# Antibody Fv design against a winged helix protein

The target was a winged helix DNA-binding domain-containing protein from the TACK group.

Target sequence: MAKNASSALEMERLNPELMNAKRFLIATTLYLFGPKTEAELVKALSISWGDLDSNLRRLREKGYVEEKKVFTSLGPRTVVKLTDRGVQEYAKLVEELKKVLSHISSGEKLS

Starting Fv, numbered sequentially along each chain: VH: QVQLVQSGAEVKKPGASVKVSCKAFGYTFIFYSIHWVRQAPGQGLEWVGWIDFDTGKTNYAQKFQGRVTMTRDTSISTAYMELSRLRSDDTAVYYCARSNNGAGLFSIWGQGTMVTVSS VL: DIQMTQSPSSVSASVGDRVTIACRASESVLLVFNWYQQRPGKAPQLLIYAAFILGSGVPSRFSGSGSGTDFTLTINSLQPEDFATYYCQQGFSNTRTFGGGTKLEIK

Backbone model:
Amino acid sequence: MAKNASSALEMERLNPELMNAKRFLIATTLYLFGPKTEAELVKALSISWGDLDSNLRRLREKGYVEEKKVFTSLGPRTVVKLTDRGVQEYAKLVEELKKVLSHISSGEKLS
Amino acid sequence: QVQLVQSGAEVKKPGASVKVSCKAFGYTFIFYSIHWVRQAPGQGLEWVGWIDFDTGKTNYAQKFQGRVTMTRDTSISTAYMELSRLRSDDTAVYYCARSNNGAGLFSIWGQGTMVTVSS
Amino acid sequence: DIQMTQSPSSVSASVGDRVTIACRASESVLLVFNWYQQRPGKAPQLLIYAAFILGSGVPSRFSGSGSGTDFTLTINSLQPEDFATYYCQQGFSNTRTFGGGTKLEIK
């Protein structure tokens, strides 16, 4: 069964690494507010350090974030930021999610 | 208190060069890029290029390739833009602005540096 | 480079009016799109980012909409301090580009 070329709602287009709830919230925070320390992310998202570490590793392995050590008057800190690739993949995911949400909120009224 | 403070106004002759400074206060500088944007009198905003404060990597608008050089001195948290072979149509206010890499926005702007090129 | 075409180039309006400014990108910038306000003699200030999110301290009479290539800035119930020039800007590509500006003047 051939699908219409204008089939905009394809769930497999949703980036699986960024669709994980914690990774989505991490990426959203970095997208909206720019670079954050790991401590800032733990606090803002109310997640454990272990959860942050594992999810940042997944994002780093895909090239979506980078981390840098910074030495402050209060000691070393790790700062996290989105890469250019991370920004583009996040923006792409949000556009696909907007299509999904548009279908839900206006399903039978659009045509 | 995050802010960007630029060097003072400059008057130059055609063919000369100008170097504008932009000193950053109140944030961790190596994690942000500095962009330069100019505005000729009565005209709109024109992007000149950017420099990554950490690596010194640059990217220039095609129009300025070969005439602009952006540098930084991390020890004094200062970025520089040098424009050579000045022409009268380079007369403009030159702004520096901090970009976060997230939404691609310019949240913090310097006060601007007027560069006047006249014979 | 992604071309940003802004319209109108100027608009004359009165306090209390509703004004709409349009910006079109030559190719999709997704939602990586921002609006700036520039008052005479001042540096630009961030107004809206991510197409629809108000910058810090920006009054709710400002709103943004759109995605991809077509974007709109709306000012409801103009105030005297809103008479300024407005610029759109894409942050998607390695080269940032601005629209040509819209000068909002008091009638």

All structures and effects on binding here were computed, not measured, and reflect how a structure prediction model judged the interface.

## Light-chain loops and heavy-chain Asn100

The first design changed light-chain phenylalanine 92 to tyrosine in CDR-L3, where the ring rested against target Gln88. In silico it performed about as well as the starting design, which was kept. Tyrosine lay against the same glutamine, so the added hydroxyl apparently contributed little.

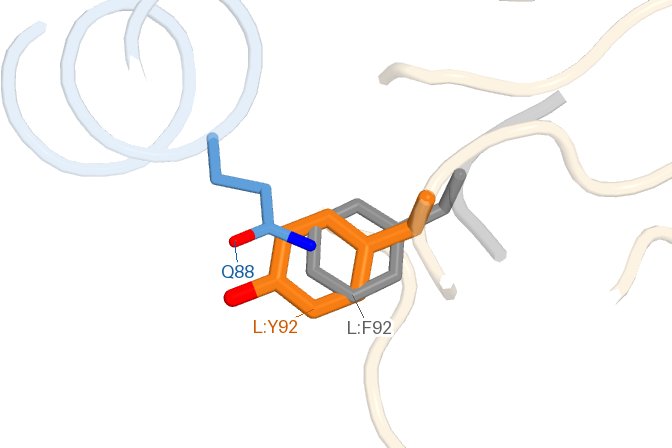
Light-chain phenylalanine 92 to tyrosine beside target Gln88, with the old side chain gray, the new one orange and the target blue. These views use one predicted model apiece and draw its polar contacts as dashes; a bond that most other predictions lack is treated as absent in the text.

Next came light-chain isoleucine 53 to tyrosine, at a CDR-L2 position that only grazed target Leu32. This underperformed the starting design by a wide margin and was dropped. The model could no longer place the antibody reliably. Perhaps a large aromatic ring did not fit there, but there were no trustworthy contacts to check.

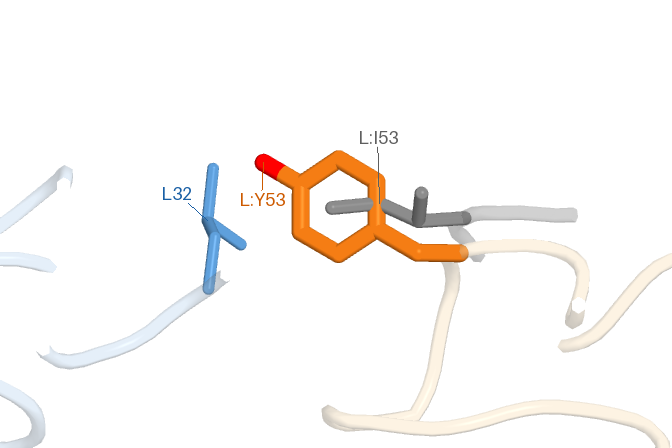
Light-chain isoleucine 53 to tyrosine, with target Leu32.

Heavy-chain asparagine 100 to isoleucine was then paired with light-chain isoleucine 53 to phenylalanine. The asparagine, in CDR-H3, had sat against target Gly34, while the isoleucine had brushed target Leu32. The pair underperformed badly and was discarded. Again no dependable binding geometry emerged. Another aromatic at light-chain position 53 was a plausible cause, as was losing a polar side chain beside the target's loop, but the two could not be separated.

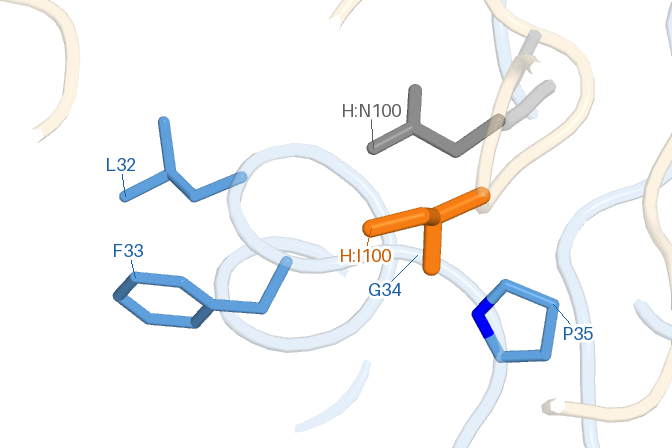
Heavy-chain asparagine 100 to isoleucine, laid onto the earlier pose, with target Leu32, Phe33, Gly34 and Pro35.

In CDR-L1, changing light-chain leucine 31 to asparagine replaced a side chain that touched target Tyr31 and Val94. It outperformed the starting design in silico and became the best design so far. The asparagine gave up the valine contact and formed a hydrogen bond to target Tyr31. Tyrosine offers polar groups as well as a greasy ring, and an amide probably suited this spot better than plain hydrocarbon.

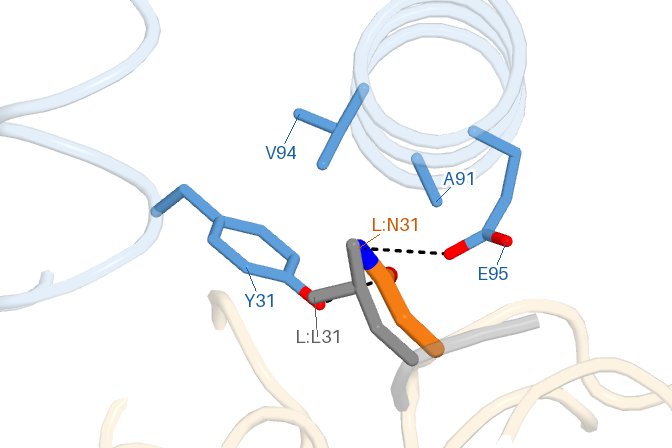
Light-chain leucine 31 to asparagine, among target Tyr31, Ala91, Val94 and Glu95.

## CDR-H3 and the surrounding loops

With light-chain Asn31 in place, the next change was heavy-chain alanine 103 to leucine. This CDR-H3 alanine nestled against target Tyr31, and their backbones shared a hydrogen bond. The leucine version underperformed the best design so far. It touched target Val87 and lost both interactions with the tyrosine, suggesting that the extra bulk kept the loop from sitting as closely.

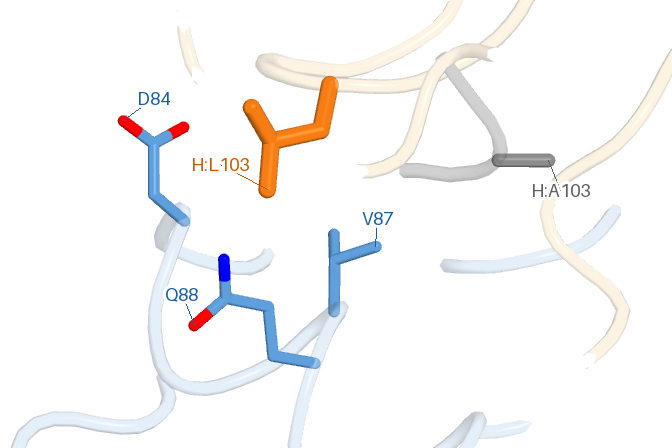
Heavy-chain alanine 103 to leucine near target Asp84, Val87 and Gln88, with the old binder laid onto the new pose.

Heavy-chain alanine 103 to lysine put a long, charged side chain at that same contact with target Tyr31. It also underperformed, so alanine stayed. The lysine found no lasting partner. Heavy-chain Asn101 gained contact with target Lys81, and light-chain Tyr49 hydrogen-bonded to the backbone of target Leu32, but these evidently did not compensate. Since a greasy and a charged replacement both fell short, size looked like the shared problem.

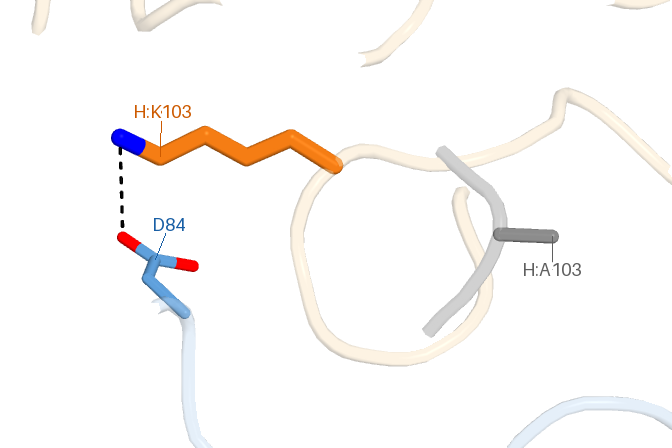
Heavy-chain alanine 103 to lysine near target Asp84, with the old binder laid onto the new pose.

Another design combined heavy-chain asparagine 100 to proline with light-chain leucine 30 to isoleucine. In the best design so far, the asparagine skimmed the target from Tyr31 through Pro35, and the CDR-L1 leucine leaned on Ala91 and Lys92 of a target helix. The combination underperformed severely and was set aside. Its placement on the target was too uncertain to interpret. Proline restricts the backbone and removes its amide hydrogen, while isoleucine branches closer to the backbone than leucine, so either could have distorted its loop.

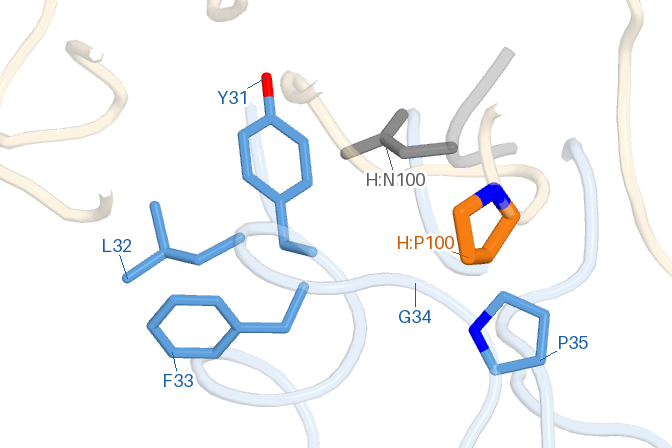
Heavy-chain asparagine 100 to proline, alongside target Tyr31 through Pro35.

Heavy-chain phenylalanine 53 to proline altered a CDR-H2 residue with no consistent target contact. Predicted binding was essentially unchanged, and the change was not kept. Proline did not engage the target either, which probably explained the tolerance. Elsewhere, light-chain Phe92 gained a backbone hydrogen bond to target Gln88 without evident benefit.

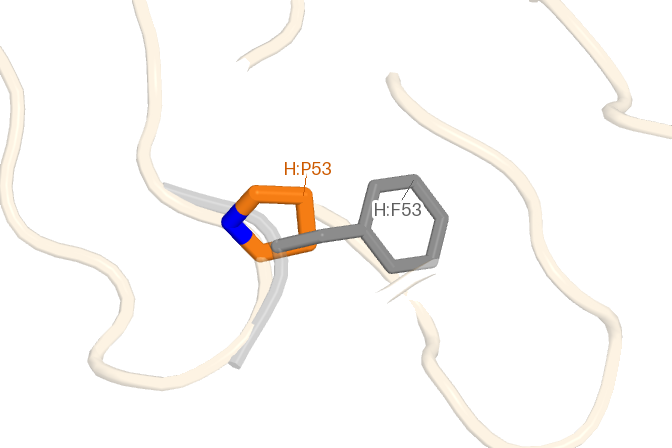
Heavy-chain phenylalanine 53 to proline, with the old binder laid onto the new pose and no target residue near enough to draw.

Back in CDR-H3, heavy-chain glycine 102 to lysine added a side chain where the loop lightly touched target Leu30, Tyr31 and Val87. The result underperformed the best design so far and was dropped. Lysine lay along target Leu32, Phe33 and Gly34, and the antibody shifted. Heavy-chain Ile30 reached target Lys68, heavy-chain Phe31 traded target Val70 for Glu66 and Glu67, and light-chain Ser67 lost its hydrogen bond to target Glu95. Making room for lysine seemed to force a less favorable fit despite the new contacts.

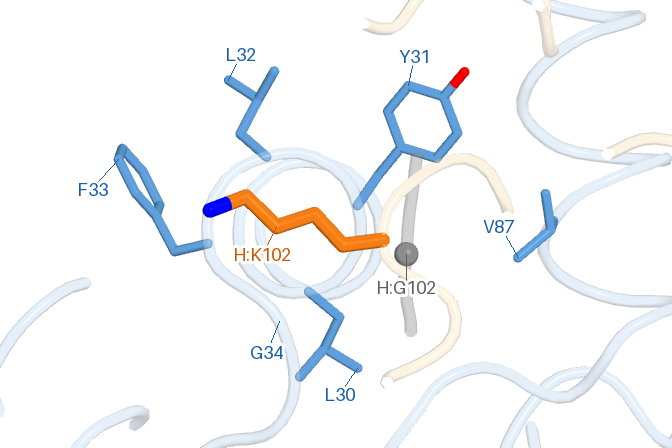
Heavy-chain glycine 102 to lysine, with target Leu30 through Gly34 and Val87.

The following design changed light-chain asparagine 94 to glutamine, at a CDR-L3 position just within reach of target Asp84. It came out level in silico, and asparagine was retained. Glutamine made the same marginal contact, so lengthening the amide side chain apparently offered nothing useful.

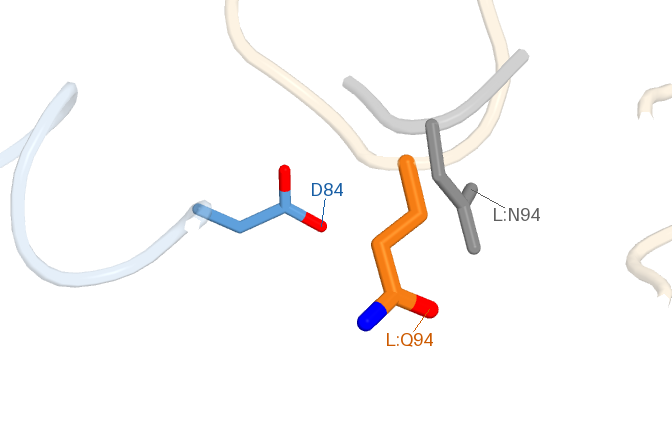
Light-chain asparagine 94 to glutamine, next to target Asp84.

Heavy-chain glycine 102 to alanine added only a methyl group where glycine had brushed target Leu30, Tyr31 and Val87. This roughly matched the best design so far and was not adopted. Alanine made glancing contact with target Tyr31, Leu32 and Gly34, presumably fitting more easily than lysine. Heavy-chain Ala103 lost its backbone hydrogen bond to target Tyr31, while light-chain Tyr49 and Phe92 gained hydrogen bonds to target Leu32 and Gln88, respectively. The lost bond therefore seemed replaceable, and unlikely to be the whole explanation for the results at heavy-chain position 103.

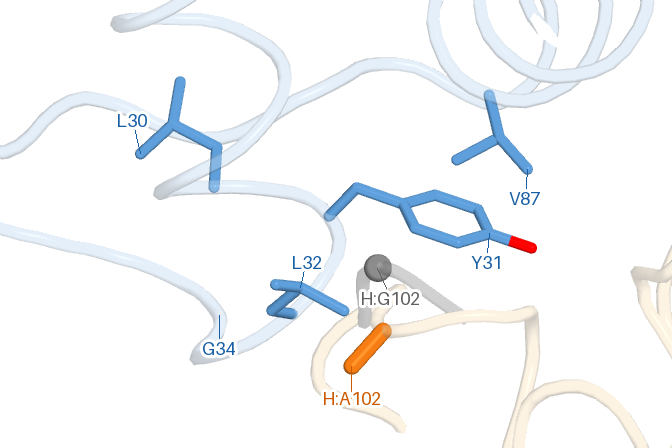
Heavy-chain glycine 102 to alanine, with target Leu30, Tyr31, Leu32, Gly34 and Val87.

## CDR-H1, CDR-L1 and their neighbors

Heavy-chain phenylalanine 31 to leucine was tried together with heavy-chain alanine 103 to lysine. The CDR-H1 phenylalanine had covered target Pro35, Thr37, Val70 and Val79, and the alanine had held its backbone against target Tyr31. This design underperformed, and neither change was carried forward.

Leucine kept both valine contacts on the target's strands, touched target Lys68 and made a backbone hydrogen bond to target Lys81. This time the new lysine rested on target Tyr31 and hydrogen-bonded to the backbones of target Tyr31 and Leu32. Those contacts did not explain the decline. Because the lysine had already underperformed alone, the leucine could not be assigned the blame.

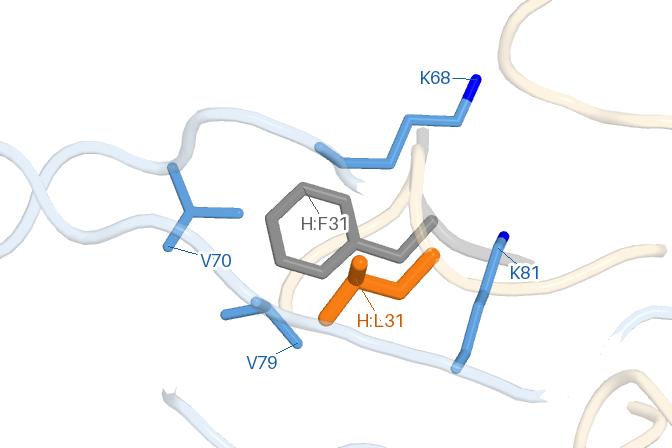
Heavy-chain phenylalanine 31 to leucine by target Lys68, Val70, Val79 and Lys81, with the old binder laid onto the new pose.

The next pair was light-chain leucine 30 to tyrosine and light-chain phenylalanine 52 to leucine. The old leucine lay against target Ala91 and Lys92, whereas the CDR-L2 phenylalanine had no regular partner on the target. Together the changes outperformed the best design so far by a large margin in silico, and both were carried forward.

Tyrosine spanned target Ala91, Lys92 and Glu95, while the new leucine stayed off the target. Light-chain Phe92 gained a backbone hydrogen bond to target Gln88, and light-chain Ser67 lost its bond to target Glu95. A broad ring with a polar tip plausibly suited a helix face where alanine sat among long, charged side chains, although neither change was tested alone.

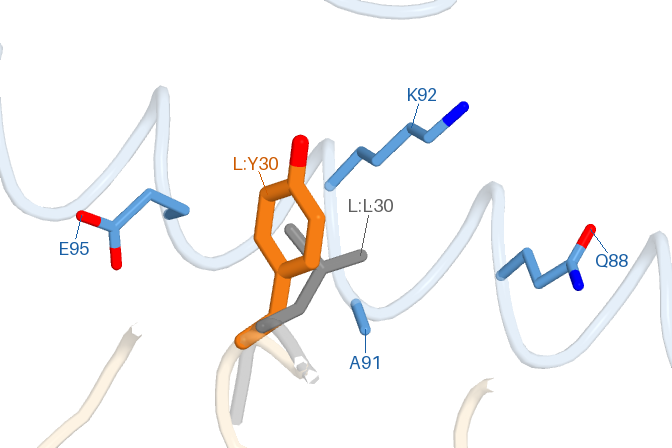
Light-chain leucine 30 to tyrosine, against target Gln88, Ala91, Lys92 and Glu95.

On that background came heavy-chain tyrosine 32 to leucine with heavy-chain alanine 103 to phenylalanine. The CDR-H1 tyrosine had rested on target Pro35, and the alanine on target Tyr31. The design underperformed heavily and was discarded. Leucine made no sustained contact, and the new phenylalanine touched target Tyr31 without the backbone hydrogen bond. Heavy-chain Phe31 came against target Glu66, Glu67 and Lys81, but lost target Val70 and its backbone bond to target Lys81. Removing an aromatic ring from a proline, a commonly favorable pairing, and crowding CDR-H3 could both have contributed.

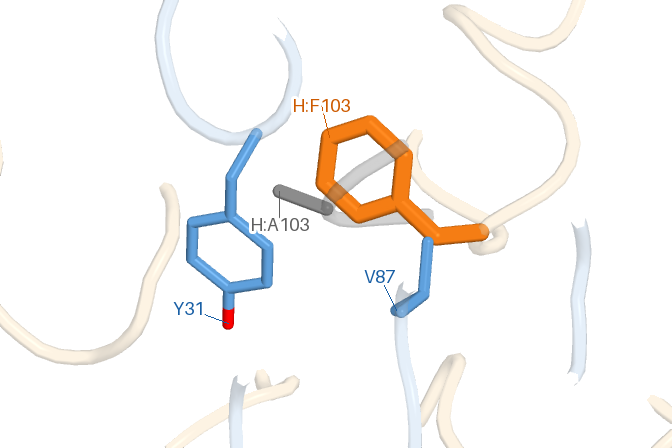
Heavy-chain alanine 103 to phenylalanine near target Tyr31 and Val87, with the old binder laid onto the new pose.

Light-chain asparagine 31 to leucine, a return to the starting residue, was combined with light-chain tyrosine 49 to isoleucine. The asparagine had touched and hydrogen-bonded to target Tyr31, and the framework tyrosine had pressed against target Leu32. Compared with the best design so far, this greatly underperformed and was not kept.

Leucine touched target Val94 again and made a backbone hydrogen bond to target Tyr31, but the new isoleucine scarcely reached target Leu32. Light-chain Ile53 settled against that target leucine, and light-chain Ser67 regained its bond to target Glu95. Losing the amide probably hurt, given the earlier single change, and thinner coverage of target Leu32 may have added to the cost.

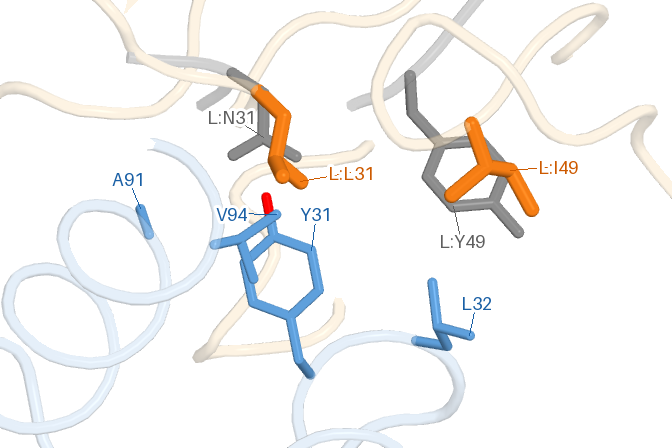
Light-chain asparagine 31 to leucine and tyrosine 49 to isoleucine, with target Tyr31, Leu32, Ala91 and Val94.

## The whole interface

The best design overall carried three light-chain changes: leucine 30 to tyrosine, leucine 31 to asparagine and phenylalanine 52 to leucine. It far outperformed the starting design in silico, and its interface was predicted with moderate confidence.

Final Fv: VH: QVQLVQSGAEVKKPGASVKVSCKAFGYTFIFYSIHWVRQAPGQGLEWVGWIDFDTGKTNYAQKFQGRVTMTRDTSISTAYMELSRLRSDDTAVYYCARSNNGAGLFSIWGQGTMVTVSS VL: DIQMTQSPSSVSASVGDRVTIACRASESVYNVFNWYQQRPGKAPQLLIYAALILGSGVPSRFSGSGSGTDFTLTINSLQPEDFATYYCQQGFSNTRTFGGGTKLEIK

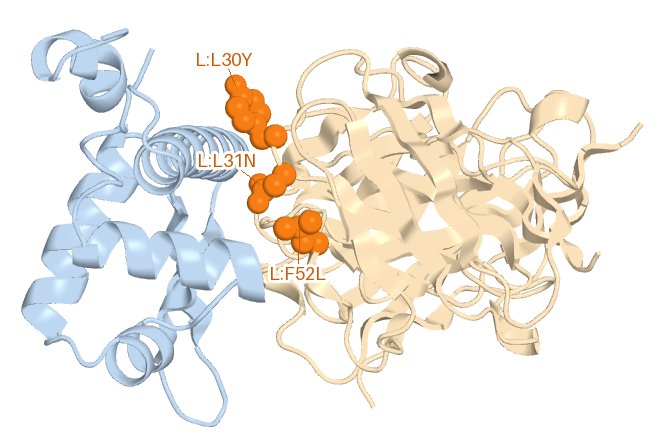
The final complex, with the target pale blue, the binder pale orange and side chains that differ from the start as orange spheres.

The predictions favored a binder that closely surrounded target Tyr31, with a small hydrogen-bonding amide at light-chain position 31, glycine or alanine at heavy-chain position 102 and alanine at heavy-chain position 103. Over target Ala91, Lys92 and Glu95, they favored light-chain Tyr30, at least alongside light-chain Leu52.

Aromatic rings supplied much of the remaining contact: heavy-chain Phe31 on target Lys68, Val70 and Val79, heavy-chain Tyr32 on target Pro35, light-chain Tyr49 on target Leu32, and light-chain Phe92 on target Gln88, where tyrosine served equally well. Modelled salt bridges joined heavy-chain Asp52 and Asp54 to target Lys81 and Lys68, respectively, and light-chain Arg96 to target Asp84. None of these charges was varied, and heavy-chain Asp52 also sat near the like-charged target Glu66.

The predictions argued against bulky side chains at heavy-chain positions 102 and 103, and against tyrosine at light-chain position 53. On weaker evidence from paired changes, they also discouraged phenylalanine at that light-chain position and replacement of heavy-chain Asn100, heavy-chain Tyr32 or light-chain Tyr49.